# Side-chain substitutions in a nanobody directed at a bacterial MIP18 family-like protein

The target, a bacterial MIP18 family-like domain-containing protein, is represented by this sequence: MASGTDTPNSAWREAVVSALLDSPDIVQVLRLTIVEDSDSKTLVVAASVACVDTLPTHVLAGALRDAKRRVEEVVGQSTVYLEPDLVRDPDRDEPATDVIVIKASD

The binder begins as this nanobody: QVQLVESGGGLVQAGGSLRLSCAASRRLSSGSSVAWFRQAPGKEREFVAKIHWGLGIPTYGDSVKGRFTISRDNAEYLVYLQMDSLKPEDTAVYYCAAAEWFSFSNSEEIFDYWGQGTQVTVSS

Predicted starting complex, target first:
């Protein structure tokens, strides 16, 4: 157990997922990976999202750019990567979520 | 760049209450974290409580959980620490600290901005 490094903060995770889904073009968050590097004082947020599968490329790019901005408003200083996917998972109620904290010292 | 000023410290008898305030010099981003730390003479600085600015979600240190409440006022750029059921062991200088991101860690190293501290003394 990593004391002080693992927060079971479901409200925070729900805020990130809600930020991603605040779009008519993104229909599901499939995976959410968050990496915290305490030395660099940054978060990396990576998510796999299912998008509407008939979108033109420029509409998809815009939707992903806007979603990144909305996530940054929740987590602050961060780098956000979004991977679009055409495959919905109707059996998944919540994204598969990993949180990784990288400590400053060995 | 954020400047933080603590206030509300003082002398109080055991079992009493105090409310500390932390004023930020400008609007904090919604993803910011604001925390209280304390340091008693001869001891290491200890995490007390943290709040996610935009969502208002608190985290507490084990020694204060159930007795202290952290909150914030978005309109006035203020963070409060309500301290109830105070004990002599709570005697310390209390510091406000801020980071412009949310971290899962409660370590003091994640916070870039620090106030100068306010003294809280709890008498027997």
């Amino acid at each position: 157990m990593a004391s002080g490094t693992d927060t079971p903060n479901s409200a925070w995770r729900e805020a990130v997922v809600s930020a991603l889904l605040d779009s008519p073009d993104i229909v599901q968050v499939l995976r959410l990976t968050i990496v915290e590097d305490s030395d660099s004082k940054t978060l990396v947020v990576a998510a796999s999202v299912a998008c509407v599968d008939t979108l033109p490329t420029h509409v998809l790019a815009g939707a992903l750019r806007d979603a990144k901005r909305r996530v940054e408003e929740v987590v602050g200083q961060s780098t956000v990567y979004l991977e679009p996917d055409l495959v919905r998972d109707p059996d998944r109620d919540e994204p598969a979520t990993d949180v990784i904290v990288i400590k400053a010292s060995d | 760049q954020v400047q933080l000023v603590e206030s509300g410290g003082g002398l109080v008898q055991a079992g009493g209450s105090l409310r500390l305030s932390c004023a930020a010099s400008r609007r904090l981003s919604s993803g910011s974290s604001v925390a209280w730390f304390r340091q008693a003479p001869g001891k290491e600085r200890e995490f007390v409580a943290k709040i996610h600015w935009g969502l208002g979600i608190p985290t507490y240190g084990d020694s204060v959980k159930g007795r202290f409440t952290i909150s914030r006022d978005n309109a006035e750029y203020l963070v409060y620490l309500q301290m109830d059921s105070l004990k002599p062991e709570d005697t310390a200088v209390y510091y406000c600290a801020a980071a412009e991101w949310f971290s899962f860690s409660n370590s003091e190293e994640i916070f870039d901005y620090w106030g100068q501290g306010t003294q809280v003394t709890v008498s027997s």

The site spans target helices bearing Trp12 and Glu73 to Val75, strands bearing Ile34, Glu36, Lys41, Leu43 and Val99, and neighbouring loops. Initially, the binder's CDR1 and CDR2 loops meet the helices, while CDR3 reaches across to the strands. All structures and binding effects here are model predictions, and experiments might show otherwise.

Numbering is sequential along each chain and follows no antibody scheme. Target residues are labelled as such; the rest belong to the binder. Each trial is compared with the working design, the best so far, which is initially the starting nanobody.

## Trial 1. Positions 31, 103, 104 and 110

With leucine in place of Gly31, arginine in place of Ser103, lysine in place of Phe104 and glutamine in place of Ile110, the design ranks far worse. No reliable binding arrangement emerges. Phe104 lay against target Trp12, Ile34 and Val99, a hydrophobic surface that may suit lysine poorly, but the substitutions cannot be separated.

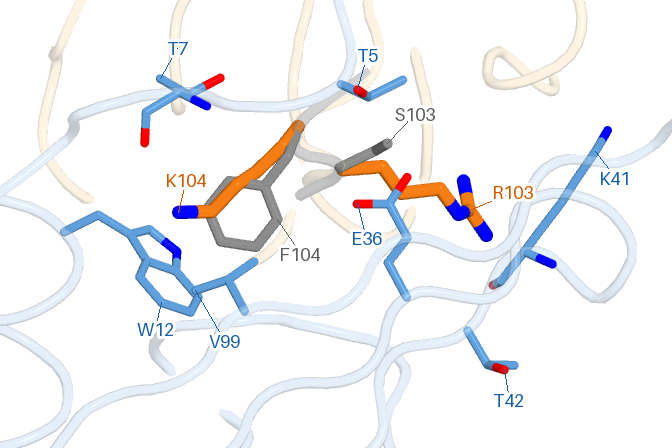
Lys104 and Arg103 are overlaid on the earlier pose near target Trp12 and Glu36, with old side chains gray, new ones orange and target residues blue. The close-ups each come from a single predicted structure, whose polar contacts are dashed; only those that persist from model to model count as bonds in the text.

## Trial 2. Position 103

Glutamate in place of Ser103 ranks far worse, leaving the docking uncertain. Serine hydrogen-bonded to target Glu36, and a second carboxylate would probably repel that residue.

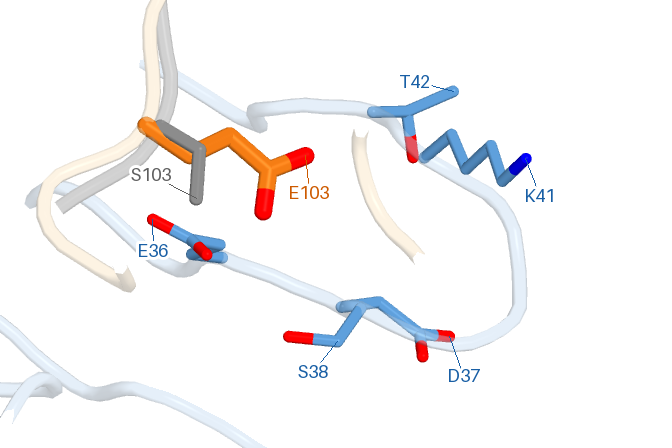
Glu103 is overlaid on the earlier pose near target Glu36 and Lys41.

## Trial 3. Positions 30, 101, 103 and 104

This trial puts valine in place of Ser30, leucine in place of Trp101, arginine in place of Ser103 and tyrosine in place of Phe104. It ranks far worse, with no dependable pose. Valine lacks the hydroxyl that bonded to the backbone of target Glu73, and leucine offers less surface than tryptophan, but neither is tested alone.

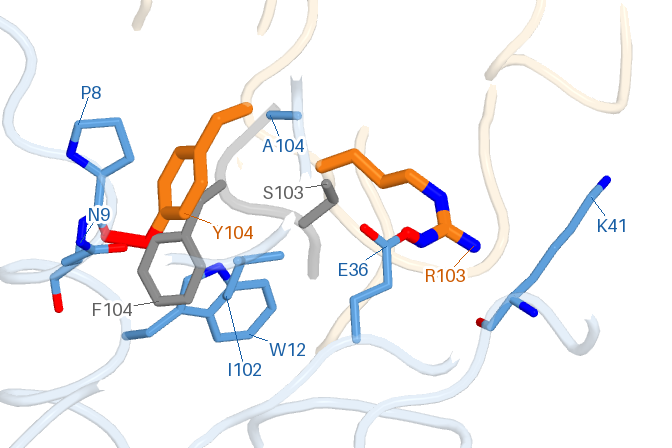
Tyr104 and Arg103 appear with target Trp12, Glu36 and Lys41.

## Trial 4. Position 102

Methionine in place of Phe102 strengthens the modelled interaction and enters the working design. It keeps the contact with target Trp12 and the backbone hydrogen bond to target Val75, and now packs against that valine too. A flexible hydrophobic chain may fit here better than a rigid ring, although Gly31 loses its bond to target Glu73.

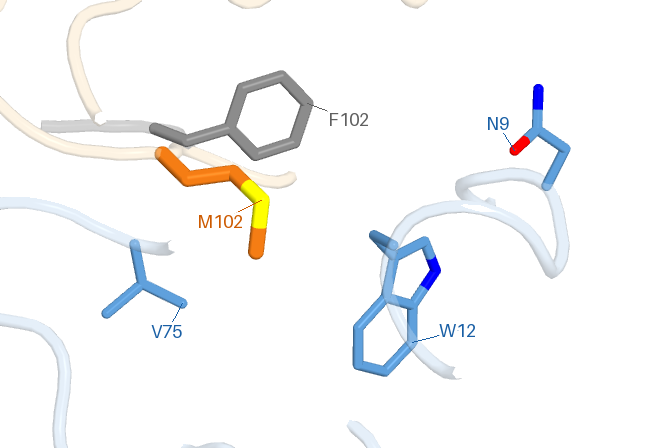
Met102 is shown with target Trp12 and Val75.

## Trial 5. Positions 33, 103, 104 and 109

Threonine in place of Ser33, proline in place of Ser103, leucine in place of Phe104 and serine in place of Glu109 together rank better, and all are carried forward. Leu104 still meets target Trp12 and Ile34, exchanging target Val99 for target Glu36, Leu43 and Val101. Proline gives up the hydrogen bond to target Glu36, but Ser105 gains one. Ser109 only grazes target Lys41, and Thr33 makes no lasting contact. The credit belongs to the set.

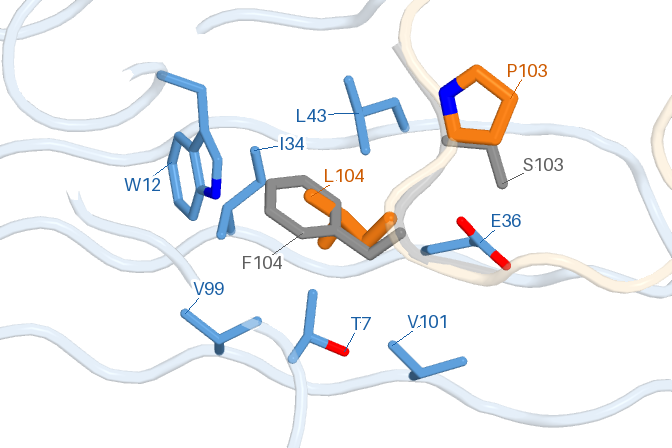
Leu104 and Pro103 appear with target Trp12, Ile34, Glu36 and Leu43.

## Trial 6. Positions 55, 105, 109 and 110

The modelled interaction gets weaker with phenylalanine in place of Leu55, tyrosine in place of Ser105, threonine in place of Ser109 and leucine in place of Ile110. Tyr105 loses serine's side-chain bond to target Glu36 and takes up contact with target Val101, which Leu104 relinquishes. These losses may outweigh gains such as Phe55 reaching target Val74.

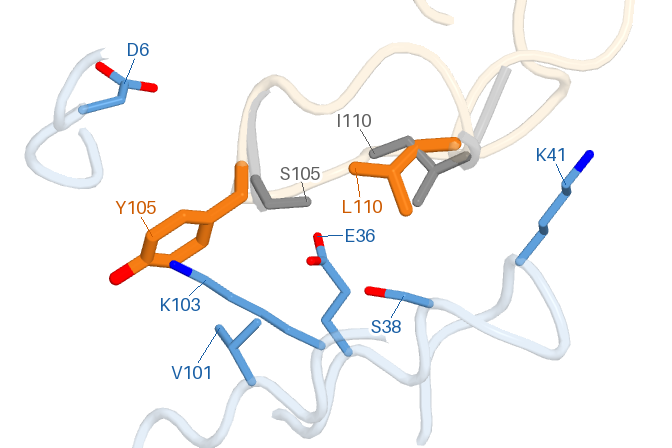
Tyr105 and Leu110 appear with target Glu36, Ser38 and Val101.

## Trial 7. Position 104

Valine in place of Leu104 ranks worse. The backbone bond to target Glu36 survives, but the side chain now packs only against target Trp12. Valine seems too short to reach target Ile34, Leu43 and Val101.

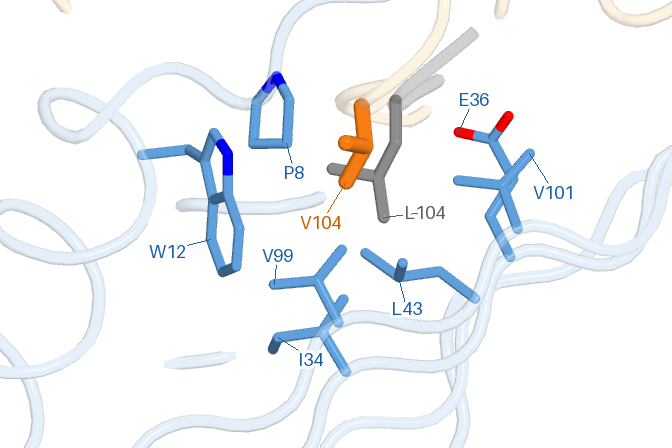
Val104 is shown with target Trp12, Ile34 and Leu43.

## Trial 8. Position 104

With lysine in place of Leu104, the modelled interaction gets much weaker. Lysine reaches target Asn9, Trp12, Val99 and Val101, but leaves target Ile34 and Leu43 and forms no salt bridge. Length alone appears insufficient, probably because a charge is costly on this hydrophobic surface.

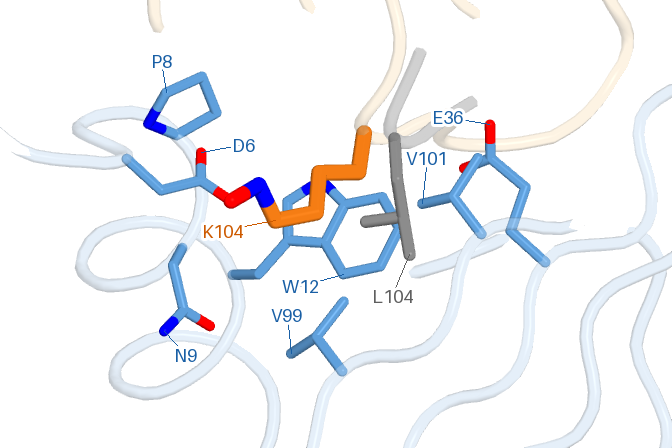
Lys104 is shown with target Asn9, Trp12, Val99 and Val101.

## Trial 9. Positions 100, 109 and 112

Leucine in place of Glu100, glycine in place of Ser109 and tyrosine in place of Asp112 rank far worse. Leu100 keeps the backbone bond to target Gln77, but Tyr112 merely rests against target Lys41, where aspartate formed a salt bridge. Removing both acidic side chains may contribute.

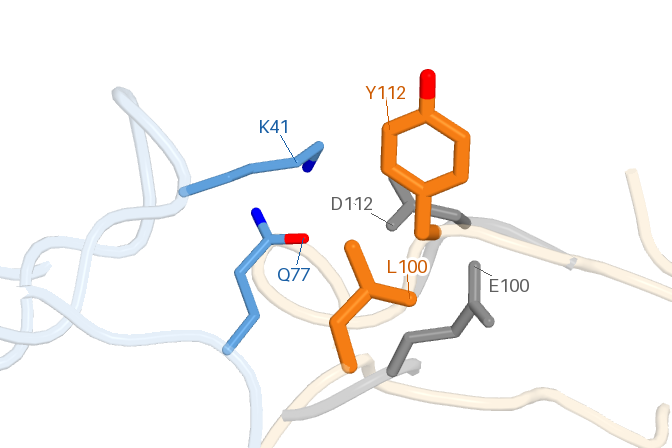
Leu100 and Tyr112 appear with target Lys41 and Gln77.

## Trial 10. Positions 101, 102 and 103

The ranking is essentially unchanged by serine in place of Trp101, valine in place of Met102 and arginine in place of Pro103, so the working design stays. The binder shifts, and Ser101 and Arg103 bond to the backbones of target Gln77 and Lys41, respectively. This may offset tryptophan's lost packing against target Glu36, Lys41 and Leu43. Val102 preserves methionine's contacts.

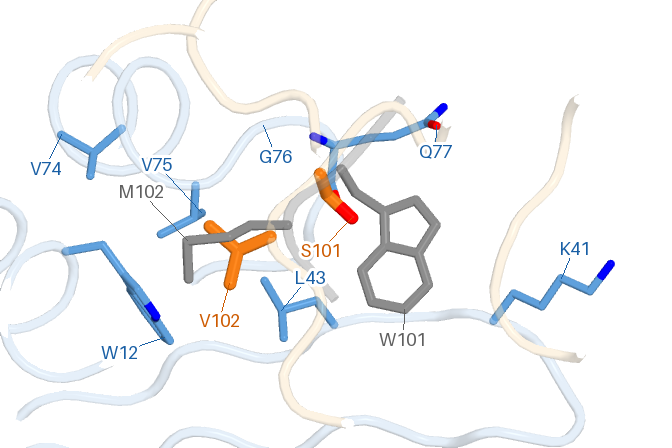
Ser101 and Val102 appear with target Trp12, Val75 and Gln77.

## Trial 11. Positions 30, 100, 103 and 104

Combining threonine in place of Ser30, histidine in place of Glu100, arginine in place of Pro103 and threonine in place of Leu104 ranks far worse. No trustworthy complex results. Arg103 was tolerated in trial 10, so the short, polar Thr104 is a likelier suspect, though unproven.

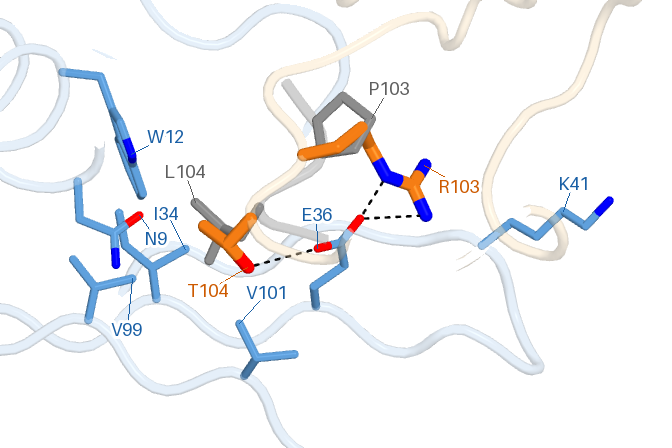
Thr104 and Arg103 appear with target Trp12, Ile34 and Glu36.

## Trial 12. Positions 58, 100 and 110

With threonine in place of Pro58, aspartate in place of Glu100 and threonine in place of Ile110, the variant ranks better and becomes the working design. Asp100 and Thr110 keep their predecessors' contacts with target Gln77 and Ser38, while Thr58 only brushes target Trp12. The binder shifts, however, bringing Thr33, Lys50 and His52 against that tryptophan. Enclosing its ring more fully may explain the gain, which no single substitution can claim.

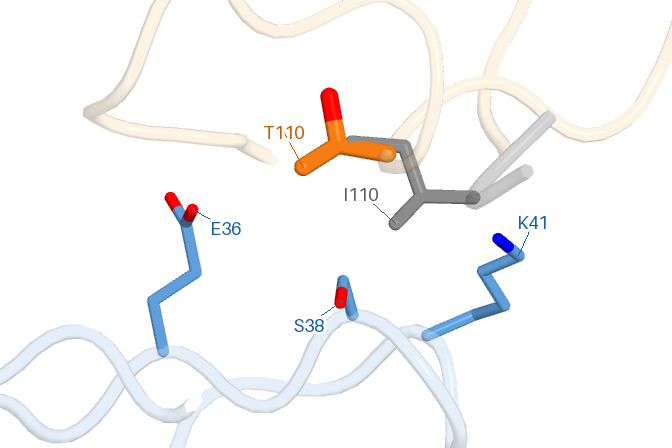
Thr110 is shown with target Glu36, Ser38 and Lys41.

## Trial 13. Position 50

Tyrosine in place of Lys50 ranks far worse, and the binder's placement becomes uncertain. Lysine hydrogen-bonded to target Asn9 while lying against target Trp12. A bulky ring presumably cannot do both in this space.

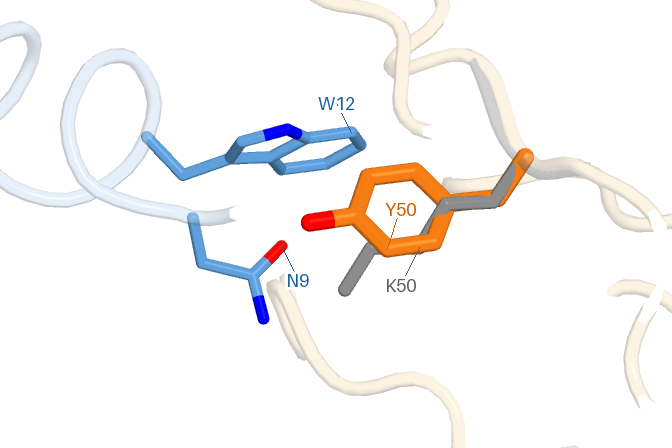
Tyr50 is overlaid on the earlier pose near target Asn9 and Trp12.

## Trial 14. Positions 59, 100 and 105

Phenylalanine in place of Thr59, glutamine in place of Asp100 and histidine in place of Ser105 greatly weaken the modelled interaction. Phe59 still touches target Pro8 but loses threonine's hydrogen bonds to target Pro8, Asn9 and Trp12. His105 retains only its side-chain bond to target Glu36, while Gln100 stays bonded to target Gln77. The lost polar contacts are a plausible cause.

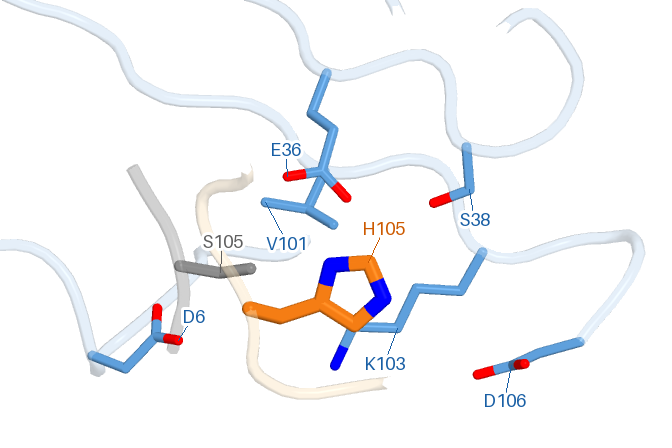
His105 is shown with target Glu36, Val101 and Lys103.

## Trial 15. Positions 102, 104 and 110

The design ranks worse with tryptophan in place of Met102, phenylalanine in place of Leu104 and isoleucine in place of Thr110. Trp102 gains target Ala15 and Val74 but leaves target Leu43, and Phe104 loses the backbone bond to target Asn9. Thr33, Lys50 and His52 all lose their packing against target Trp12, suggesting that the larger rings disturb its enclosure.

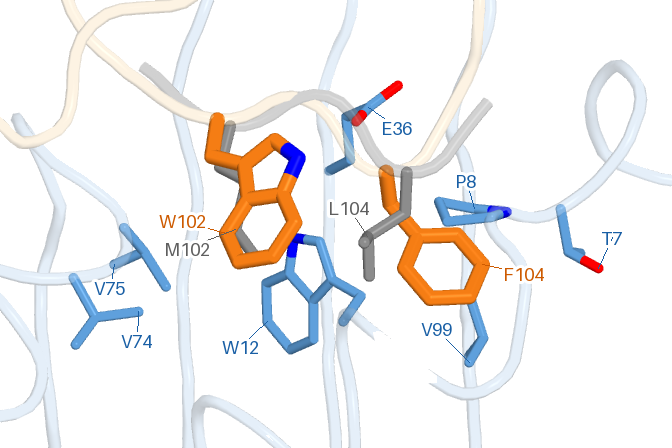
Phe104 and Trp102 appear with target Pro8, Trp12 and Val75.

## Trial 16. Positions 33, 100 and 109

Alanine in place of Thr33, asparagine in place of Asp100 and leucine in place of Ser109 rank far worse, without a convincing pose. Alanine offers target Trp12 less surface, and asparagine removes a charge. Positions 100 and 109 bonded through their backbones, so the earlier contacts explain little of this large drop.

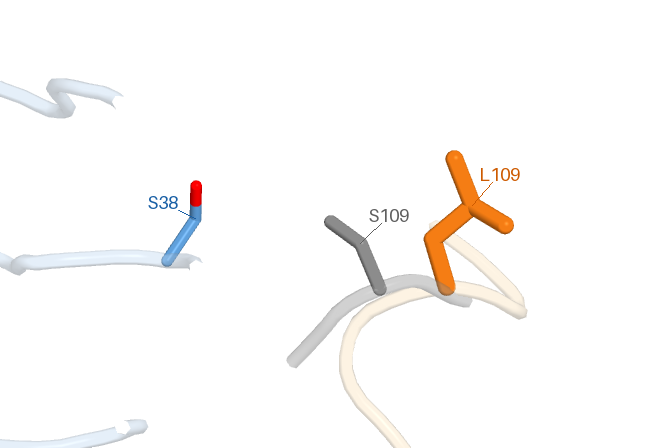
Leu109 is shown with target Ser38.

## Trial 17. Positions 51, 101, 103 and 104

This variant carries proline in place of Ile51, tyrosine in place of Trp101, lysine in place of Pro103 and lysine in place of Leu104. It ranks far worse and cannot be placed reliably. Lys104 was already damaging alone, and proline may also distort the strand entering CDR2.

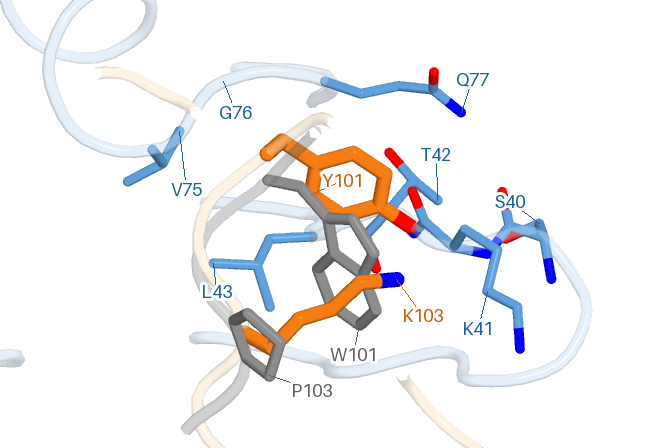
Tyr101 and Lys103 are overlaid on the earlier pose near target Lys41, Leu43 and Gln77.

## Trial 18. Position 109

Methionine in place of Ser109 leaves the ranking about level and is not retained. Both residues bond to target Lys41 through their backbone, which probably makes the side chain less important.

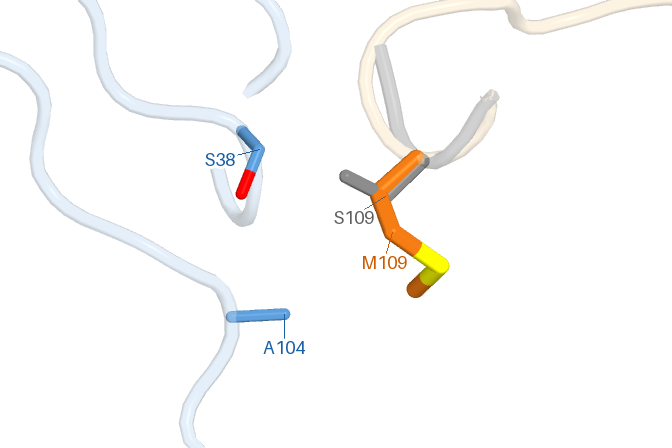
Met109 is shown with target Ser38 and Ala104.

## Trial 19. Position 105

With aspartate in place of Ser105, the modelled interaction gets weaker. The backbone bond to target Glu36 persists, but serine's side-chain bond gives way to a negative charge beside that glutamate. Repulsion is likely, echoing trial 2.

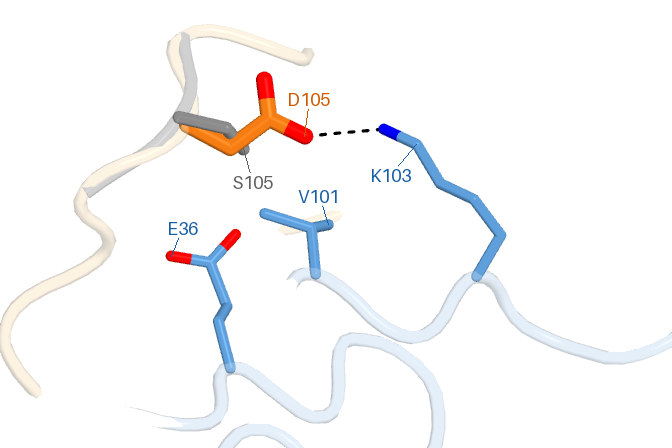
Asp105 is shown with target Glu36, Val101 and Lys103.

## The resulting design and what the predictions favor

The best design overall is that of trial 12: QVQLVESGGGLVQAGGSLRLSCAASRRLSSGSTVAWFRQAPGKEREFVAKIHWGLGITTYGDSVKGRFTISRDNAEYLVYLQMDSLKPEDTAVYYCAAADWMPLSNSESTFDYWGQGTQVTVSS

It carries Thr33, Thr58, Asp100, Met102, Pro103, Leu104, Ser109 and Thr110, ranks far better than the start, and has a confidently predicted interface.

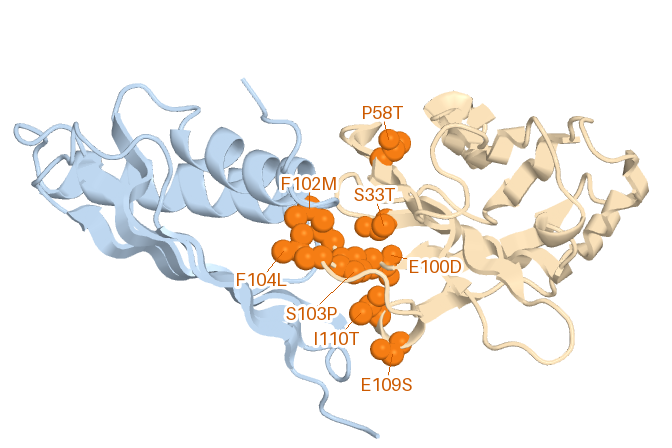
The final complex shows the target in pale blue, the binder in pale orange and the substituted side chains as orange spheres.

The predictions favor a binder that surrounds target Trp12, here with Thr33, Lys50, His52, Ile57, Met102 and Leu104. Methionine fares better than phenylalanine at 102, and leucine better than the shorter valine or charged lysine at 104. Beside this hydrophobic centre, Lys50 and Thr59 supply hydrogen bonds around target Asn9, and Ser105 offers a small, neutral donor to target Glu36.

Backbone bonds from positions 100, 102, 104, 105 and 109 hold CDR3 along the site. Position 109 accepts serine or methionine, and Trp101, despite its broad contact, proves replaceable when its neighbours change too. Acidic residues at 100 and 112 may help, though neither is tested alone. The clearest things to avoid are acidic side chains at 103 or 105, near target Glu36, a short or positively charged side chain at 104, and tyrosine at 50.